Substitutions in a nanobody against a DUF7793 domain-containing protein

The target is a DUF7793 domain-containing protein from a Flavobacteriales bacterium. The site considered here is mostly helical, with hydrophobic and aromatic side chains next to a group of charged ones. The binder is a nanobody, whose loops CDR1, CDR2 and CDR3 extend from a supporting framework.

Target sequence: MLSPLTNAMNEQLETDAAILRKAPDGALEVRFKPNVTLDKEKIAQILDARESLCGSGRYPVLVVLPKDFDFEVDAISHDHYQDRGLEQCTYAVAWDAGSELGERLVEMFYTYFPQRFPVRVFRSEEDARGWLQEGPE

Starting nanobody: QVQLVESGGGLVQAGGSLRLSCAASGFTSSDYDNAWFRRAPGKEREFVAAISSDFGLTFYTDSVKGRFTISRDHAKNTVSLQMNSLRPEDTAVYYCATHEVGKRPLYWGQGTRVTVSA

In silico complex, binder last:
């Protein structure tokens, strides 16, 4: 059952908090599971999975937060990207923040720990995908 | 031009308290977040605490949680960091940081030195 579908499944990874996949439109998708609690460990797992899926390529990244989630302070108090080199495999990151709280937390994180790739936060997945397809900047 | 001026640093014995203040001017909006960072000798700048303009959210790095309290006085346009139960490892230059909600630039103060003696 895996032979012809293995190529599609090789482009997907699951972590405790999210499912990551290469989408048909060329984006690397990070889709958080419902009712997660975000913390440093879960974010590190997701970034490890992003690195693995990127390989030697470079992708626009779409991140989708659920409407309801919880978080620990270490989700925004550390630069989770530090020393990972993810700017080498990332064109831009667009967030569907899921909620006003999500939007503010994501905005605060990237304000305190700016990255070398463009980042924008949206309240809909469609708008986030649209921004990535137009070529940010 | 946005300007941030920190004050309240100094020398204090371990277990003592200090209150840092940050006066802000030059913003065109009242809708901004405030944070404190610190840099110990020979180390990188690290996040200490933040207070959001909405939702009443406060954030603290683990090493200061329960000992430090961030607060904001909107009428005076100031942000404070009350630092209790100080330890020698809290010795650093403390920087006030601010950004207007929805805008990119993060503005920094010049820093105020806190030294905690054993």
């Amino acid at each position: 059952m895996l032979s012809p579908l293995t190529n599609a499944m090789n482009e997907q990874l699951e972590t405790d908090a999210a499912i990551l996949r290469k989408a048909p439109d060329g984006a690397l998708e990070v889709r958080f599971k419902p009712n997660v609690t975000l913390d440093k460990e879960k974010i590190a797992q997701i970034l490890d999975a992003r690195e693995s899926l990127c390989g030697s390529g470079r992708y626009p990244v779409l991140v989708v937060l659920p409407k309801d989630f919880d978080f620990e302070v270490d989700a925004i108090s550390h630069d989770h990207y530090q020393d990972r080199g993810l700017e080498q495999c990332t064109y831009a990151v667009a967030w569907d923040a899921g909620s006003e709280l999500g939007e503010r937390l994501v905005e605060m994180f990237y304000t305190y720990f700016p990255q070398r790739f463009p980042v924008r936060v949206f309240r809909s997945e469609e708008d986030a995908r649209g921004w990535l397809q137009e070529g940010p900047e | 031009q946005v300007q941030l001026v920190e004050s309240g640093g100094g020398l204090v014995q371990a277990g003592g308290s200090l209150r840092l203040s940050c006066a802000a001017s030059g913003f065109t909006s009242s809708d901004y977040d405030n944070a404190w960072f610190r840099r110990a000798p020979g180390k990188e700048r690290e996040f200490v605490a933040a207070i959001s303009s909405d939702f009443g959210l406060t954030f603290y790095t683990d090493s200061v949680k329960g000992r430090f309290t961030i607060s904001r006085d909107h009428a005076k346009n100031t942000v404070s960091l009350q630092m209790n139960s100080l330890r020698p490892e809290d010795t650093a230059v403390y920087y006030c940081a601010t950004h207007e909600v929805g805008k990119r630039p993060l503005y920094w103060g010049q820093g105020t030195r806190v030294t905690v003696s054993a």

Residues are numbered sequentially along each chain, without an antibody numbering scheme. Every structure and outcome here comes from computer prediction rather than measurement.

In the starting complex, binder A35, F37, F47, A50 and L106 gather around target Y112, while binder F59 rests on target F71, V73, I76, L105 and M108. Binder D33 and D54 form salt bridges with target R104, which has the acidic E100, E103 and E107 as neighbours on its helix. Each candidate carries one substitution and is compared with the running best, initially the starting design.

1. F55E, in CDR2, gives a poorer predicted binder. The original phenylalanine lies against target E100, and with glutamate in its place the nanobody has no reliable modelled pose. A plausible reading is that the substitution removes a broad packing surface and puts one negative charge beside another. F55 stays.

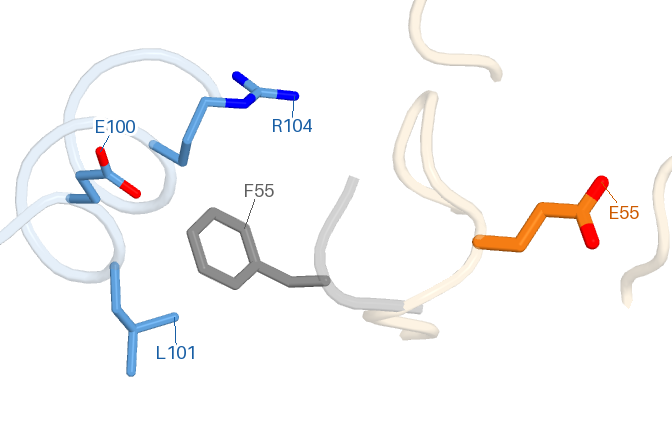
F55E laid onto the earlier design's pose, with the old side chain in gray, the new one in orange and target E100, L101 and R104 in blue. In every panel, a dashed line is a polar contact in that particular model; some don't hold up in repeat predictions, and the text doesn't count them.

2. D33W, in CDR1, makes a far poorer predicted binder. The aspartate pairs with the positive charge of target R104, whereas the tryptophan candidate cannot be placed with confidence. Tryptophan is neutral and much larger, so both a lost salt bridge and crowding could contribute. The substitution is dropped.

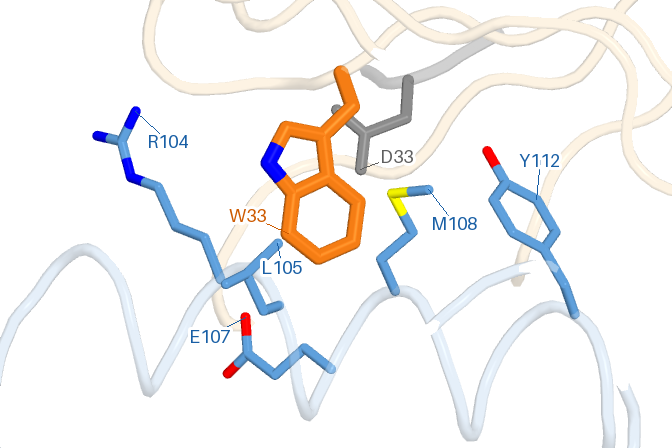
D33W with target R104, L105, E107, M108 and Y112.

3. With V101A, in CDR3, the nanobody is a poorer predicted binder. Valine leans on target R104, and the position of the alanine candidate is uncertain. Arginine offers a hydrocarbon stem for packing as well as a charged tip, and alanine may be too short to use it. Valine is kept.

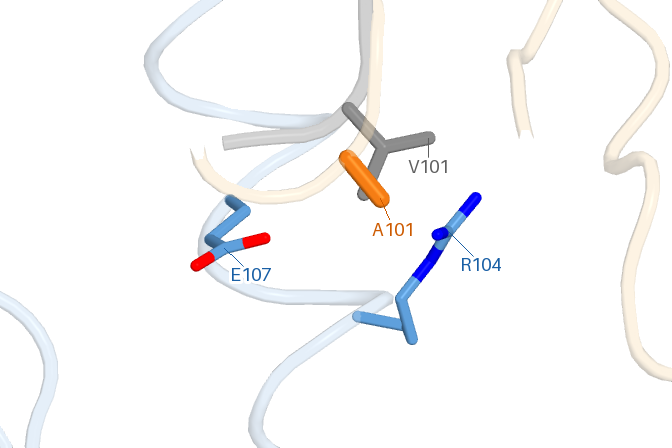
V101A beside target R104 and E107.

4. L57D, in CDR2, yields a much poorer predicted binder. The leucine only grazes target L101, yet its replacement leaves no dependable pose. So light a contact does not explain the size of the loss, although bringing a charge to the edge of a hydrophobic patch may be costly. The running best is unchanged.

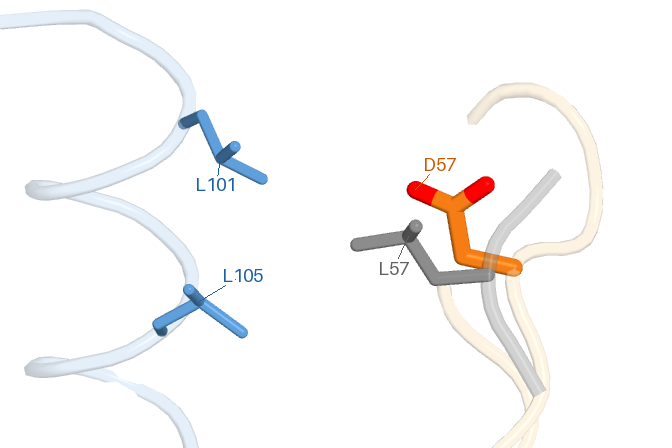
L57D laid onto the earlier design's pose, near target L101 and L105.

5. The D33N candidate is a poorer predicted binder. Asparagine keeps roughly the shape of this CDR1 aspartate but cannot form its salt bridge with target R104, and no convincing pose emerges. Because size hardly changes, this suggests that the charge itself matters. The larger loss with tryptophan may reflect an added cost of bulk. D33 remains.

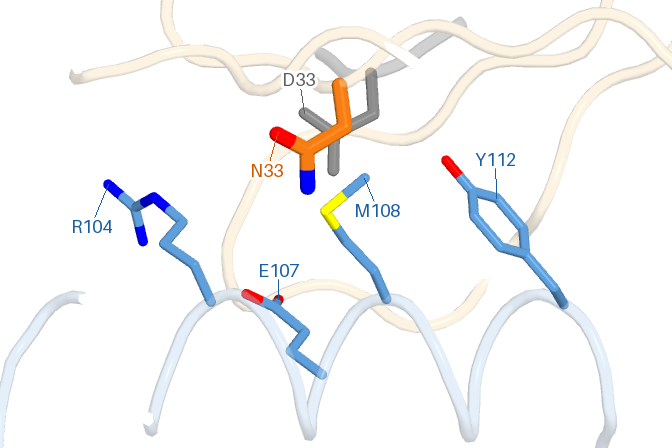
D33N with target R104, E107, M108 and Y112.

6. V101E produces a far poorer predicted binder. Glutamate might seem a natural partner for target R104, which the CDR3 valine touches, but the resulting complex is too uncertain to show any pairing. Target E107 is also close and could repel the new charge. Together with V101A, this points to a preference for a nonpolar side chain with some reach, and valine stays.

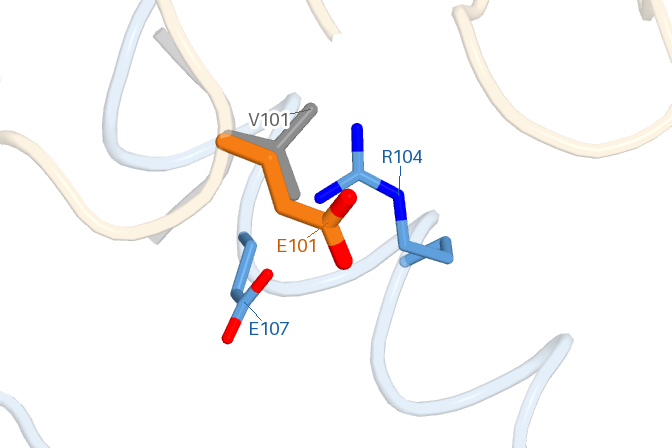
V101E beside target R104 and E107.

7. L106Y, in CDR3, leaves the nanobody a much poorer predicted binder. Leucine fits against target T111 and Y112, while the tyrosine candidate has no trustworthy placement. A longer, rigid ring ending in a hydroxyl may not suit the space that a branched aliphatic side chain fills. The starting design is still the running best.

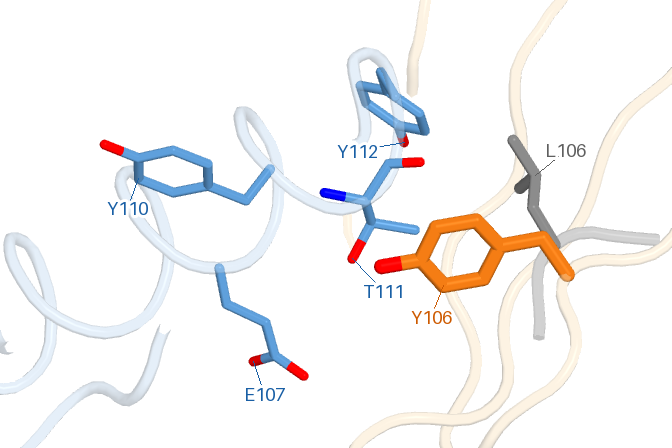
L106Y laid onto the earlier design's pose, with target E107, Y110, T111 and Y112.

8. G102H, in CDR3, gives a far better predicted binder. Glycine reaches target E107 only through a backbone hydrogen bond, whereas histidine both hydrogen bonds to that glutamate and packs against it. Elsewhere, binder H99 gains contact with target Y112. The likely benefit is a polar ring that adds contact surface while suiting an acidic partner, perhaps helped by a better seating of the loop. This candidate becomes the running best.

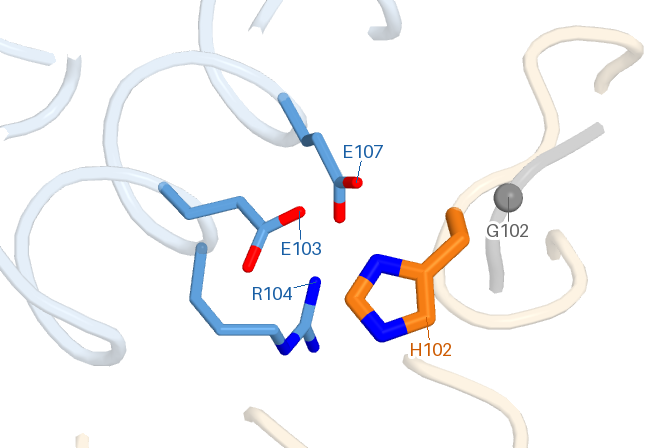
G102H with target E103, R104 and E107.

9. Adding S29F, in CDR1, makes a better predicted binder. Neither the serine nor the phenylalanine keeps a consistent contact with the target, so the contacts do not explain the gain. An indirect effect on the shape of CDR1 is possible but remains a guess. The running best now carries S29F+G102H.

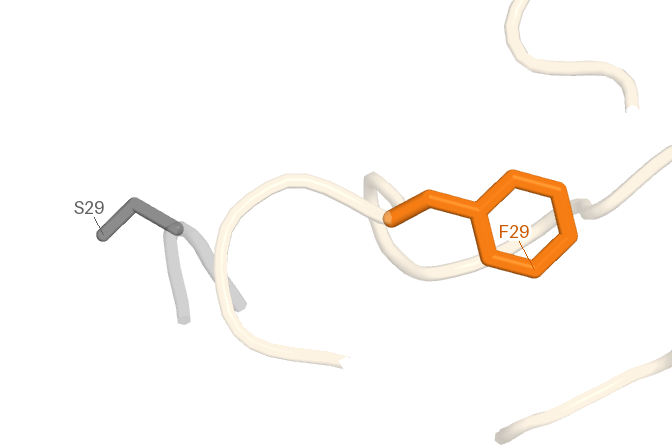
S29F with the old binder laid onto the new pose and no target residue close enough to be drawn.

10. H102E turns the running best into a far poorer predicted binder. It removes the CDR3 ring that touches and hydrogen bonds to target E107, and the nanobody no longer settles into a reliable pose. With target E103 nearby as well, repulsion between carboxylates is the probable cause. Simply having a side chain here is evidently not enough, and histidine is retained.

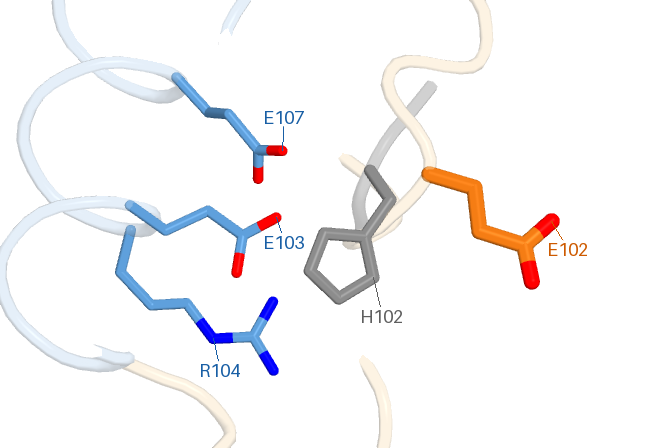
H102E with target E103, R104 and E107.

11. D33E results in a much poorer predicted binder. In the running best, the aspartate forms its salt bridge with target R104 and also touches target M108. The glutamate candidate cannot be confidently positioned, even though it keeps the charge. Its extra methylene may carry the carboxylate past the best pairing position or crowd the methionine, so length appears to matter along with charge. D33 is kept.

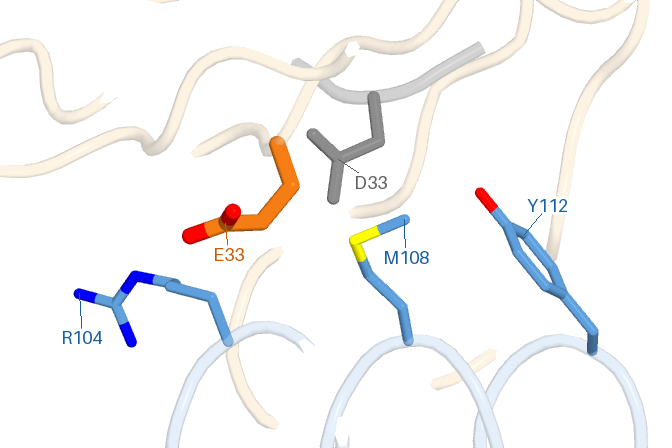
D33E with target R104, M108 and Y112.

12. With D54E, in CDR2, the design is a far poorer predicted binder. The aspartate lies against target R104 and forms a salt bridge with it, while sitting close to the like charge of target E100. No dependable pose is available for glutamate. One inference is that a longer side chain upsets a narrow balance between attraction and repulsion. The aspartate stays.

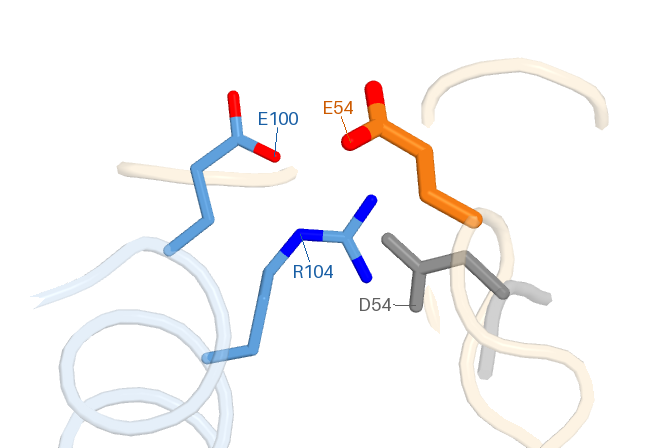
D54E beside target E100 and R104.

13. H99M, in CDR3, gives a much poorer predicted binder. Histidine contacts target T111 and Y112 and hydrogen bonds to the tyrosine. Methionine keeps only the packing against Y112, and the nanobody shifts on the target. Binder D33 loses its salt bridge with target R104 and its contact with target M108, instead hydrogen bonding to target Y112, which binder A35 no longer touches. Binder F55 and L57 pick up contacts with target L105 and V73 respectively, but these do not make up the difference. The histidine's hydrogen bond may therefore help align the wider interface, and H99 is retained.

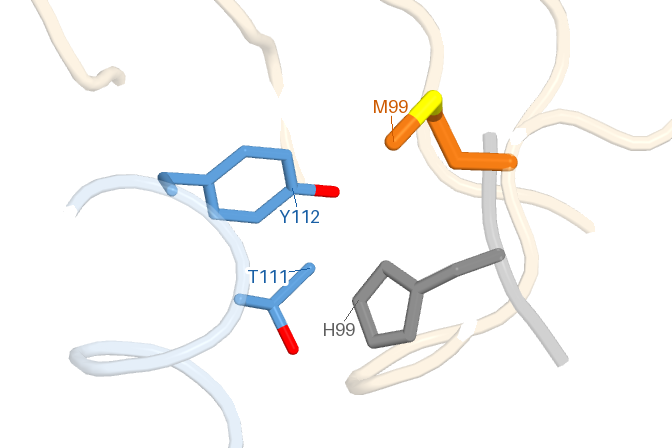
H99M with target T111 and Y112.

14. D33W, now made on top of S29F+G102H, is again a far poorer predicted binder. The aspartate that engages target R104 and M108 is gone, and the pose becomes uncertain. The gains made elsewhere apparently do not relax the need for a short acidic side chain here. The running best stands.

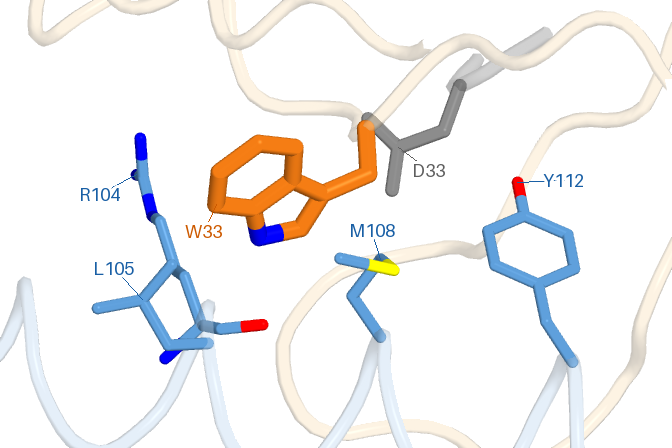
D33W with target R104, L105, M108 and Y112.

15. A50E, in CDR2, makes a much poorer predicted binder. Alanine belongs to the nonpolar group around target Y112, and the glutamate candidate has no credible placement. A larger, charged side chain would probably crowd the tyrosine and give up contact with water without finding a compensating partner. Alanine stays.

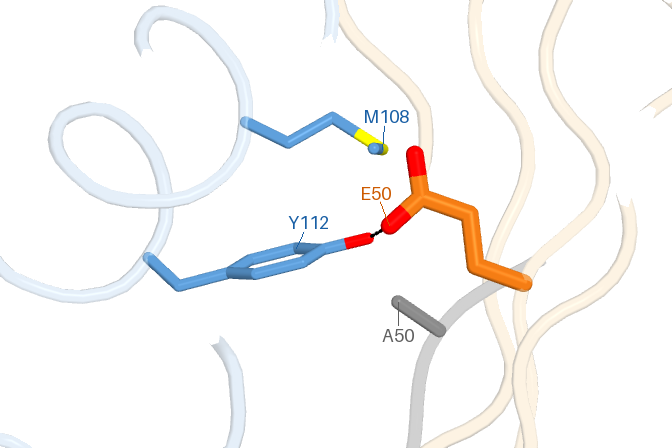
A50E beside target M108 and Y112.

16. H102G, which restores the original glycine while keeping F29, yields a poorer predicted binder. The link from this position to target E107 returns to a backbone hydrogen bond alone. Binder H99 now touches target E107 but loses its hydrogen bond to target Y112. Binder D54 is no longer close to the like charge of target E100, but it also stops packing against target R104. These changes suggest that H102 helps both directly and by positioning other interface residues, and it is kept.

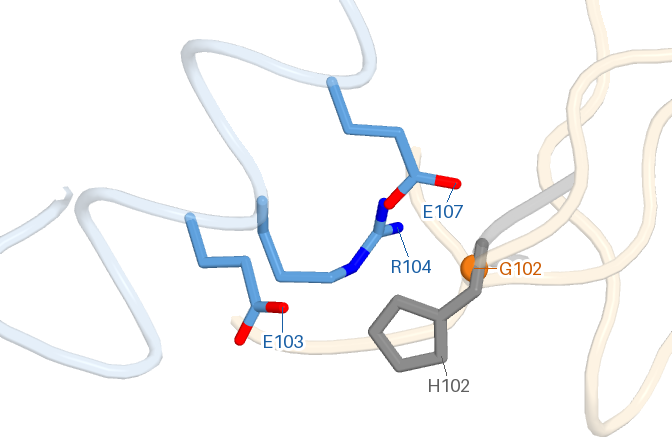
H102G with target E103, R104 and E107.

The best design overall is S29F+G102H. It is a far better predicted binder than the starting nanobody, although confidence in its modelled interface is only moderate.

Final nanobody: QVQLVESGGGLVQAGGSLRLSCAASGFTFSDYDNAWFRRAPGKEREFVAAISSDFGLTFYTDSVKGRFTISRDHAKNTVSLQMNSLRPEDTAVYYCATHEVHKRPLYWGQGTRVTVSA

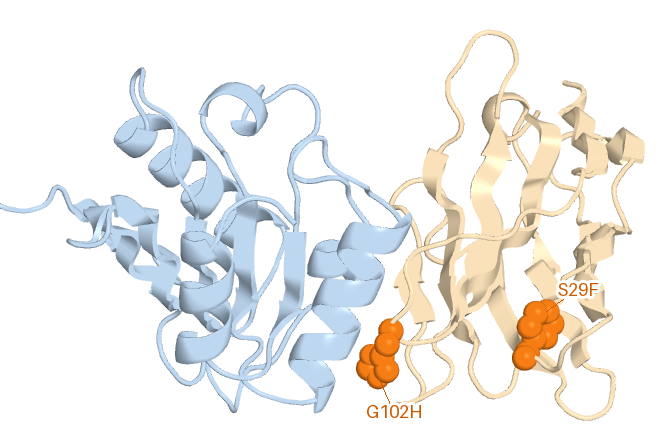
The whole final complex, with the target in pale blue, the binder in pale orange and the side chains changed by S29F+G102H as orange spheres.

On the charged part of this target, the predictions favor short acidic side chains at binder positions 33 and 54, both paired with target R104. The same arginine takes nonpolar packing from binder V101 and F55. Opposite target E107, they favor histidine at binder position 102, where it can both pack and hydrogen bond.

Around target Y112, they favor a small residue at binder position 50, leucine at 106 and a hydrogen-bonding histidine at 99. Binder A35, F37 and F47 complete that group, and binder L57 and F59 cover the adjoining hydrophobic surface, though of these only L57 is probed by a substitution. Also untested are the modelled polar links from binder Y60 to target S77, from binder D62 to target K40 and H78, and from the binder's own R104 to the backbone of target V119. Phenylalanine at binder position 29 is favored for no evident structural reason.

The predictions argue against new negative charge at binder positions 50, 55, 57, 101 and 102, which face hydrophobic or already acidic surroundings. They also argue against lengthening D33 or D54, neutralizing D33, trimming V101, replacing H99 with methionine or enlarging L106 to tyrosine. At this site, the favored side chain matches its partner in length and shape as well as in charge.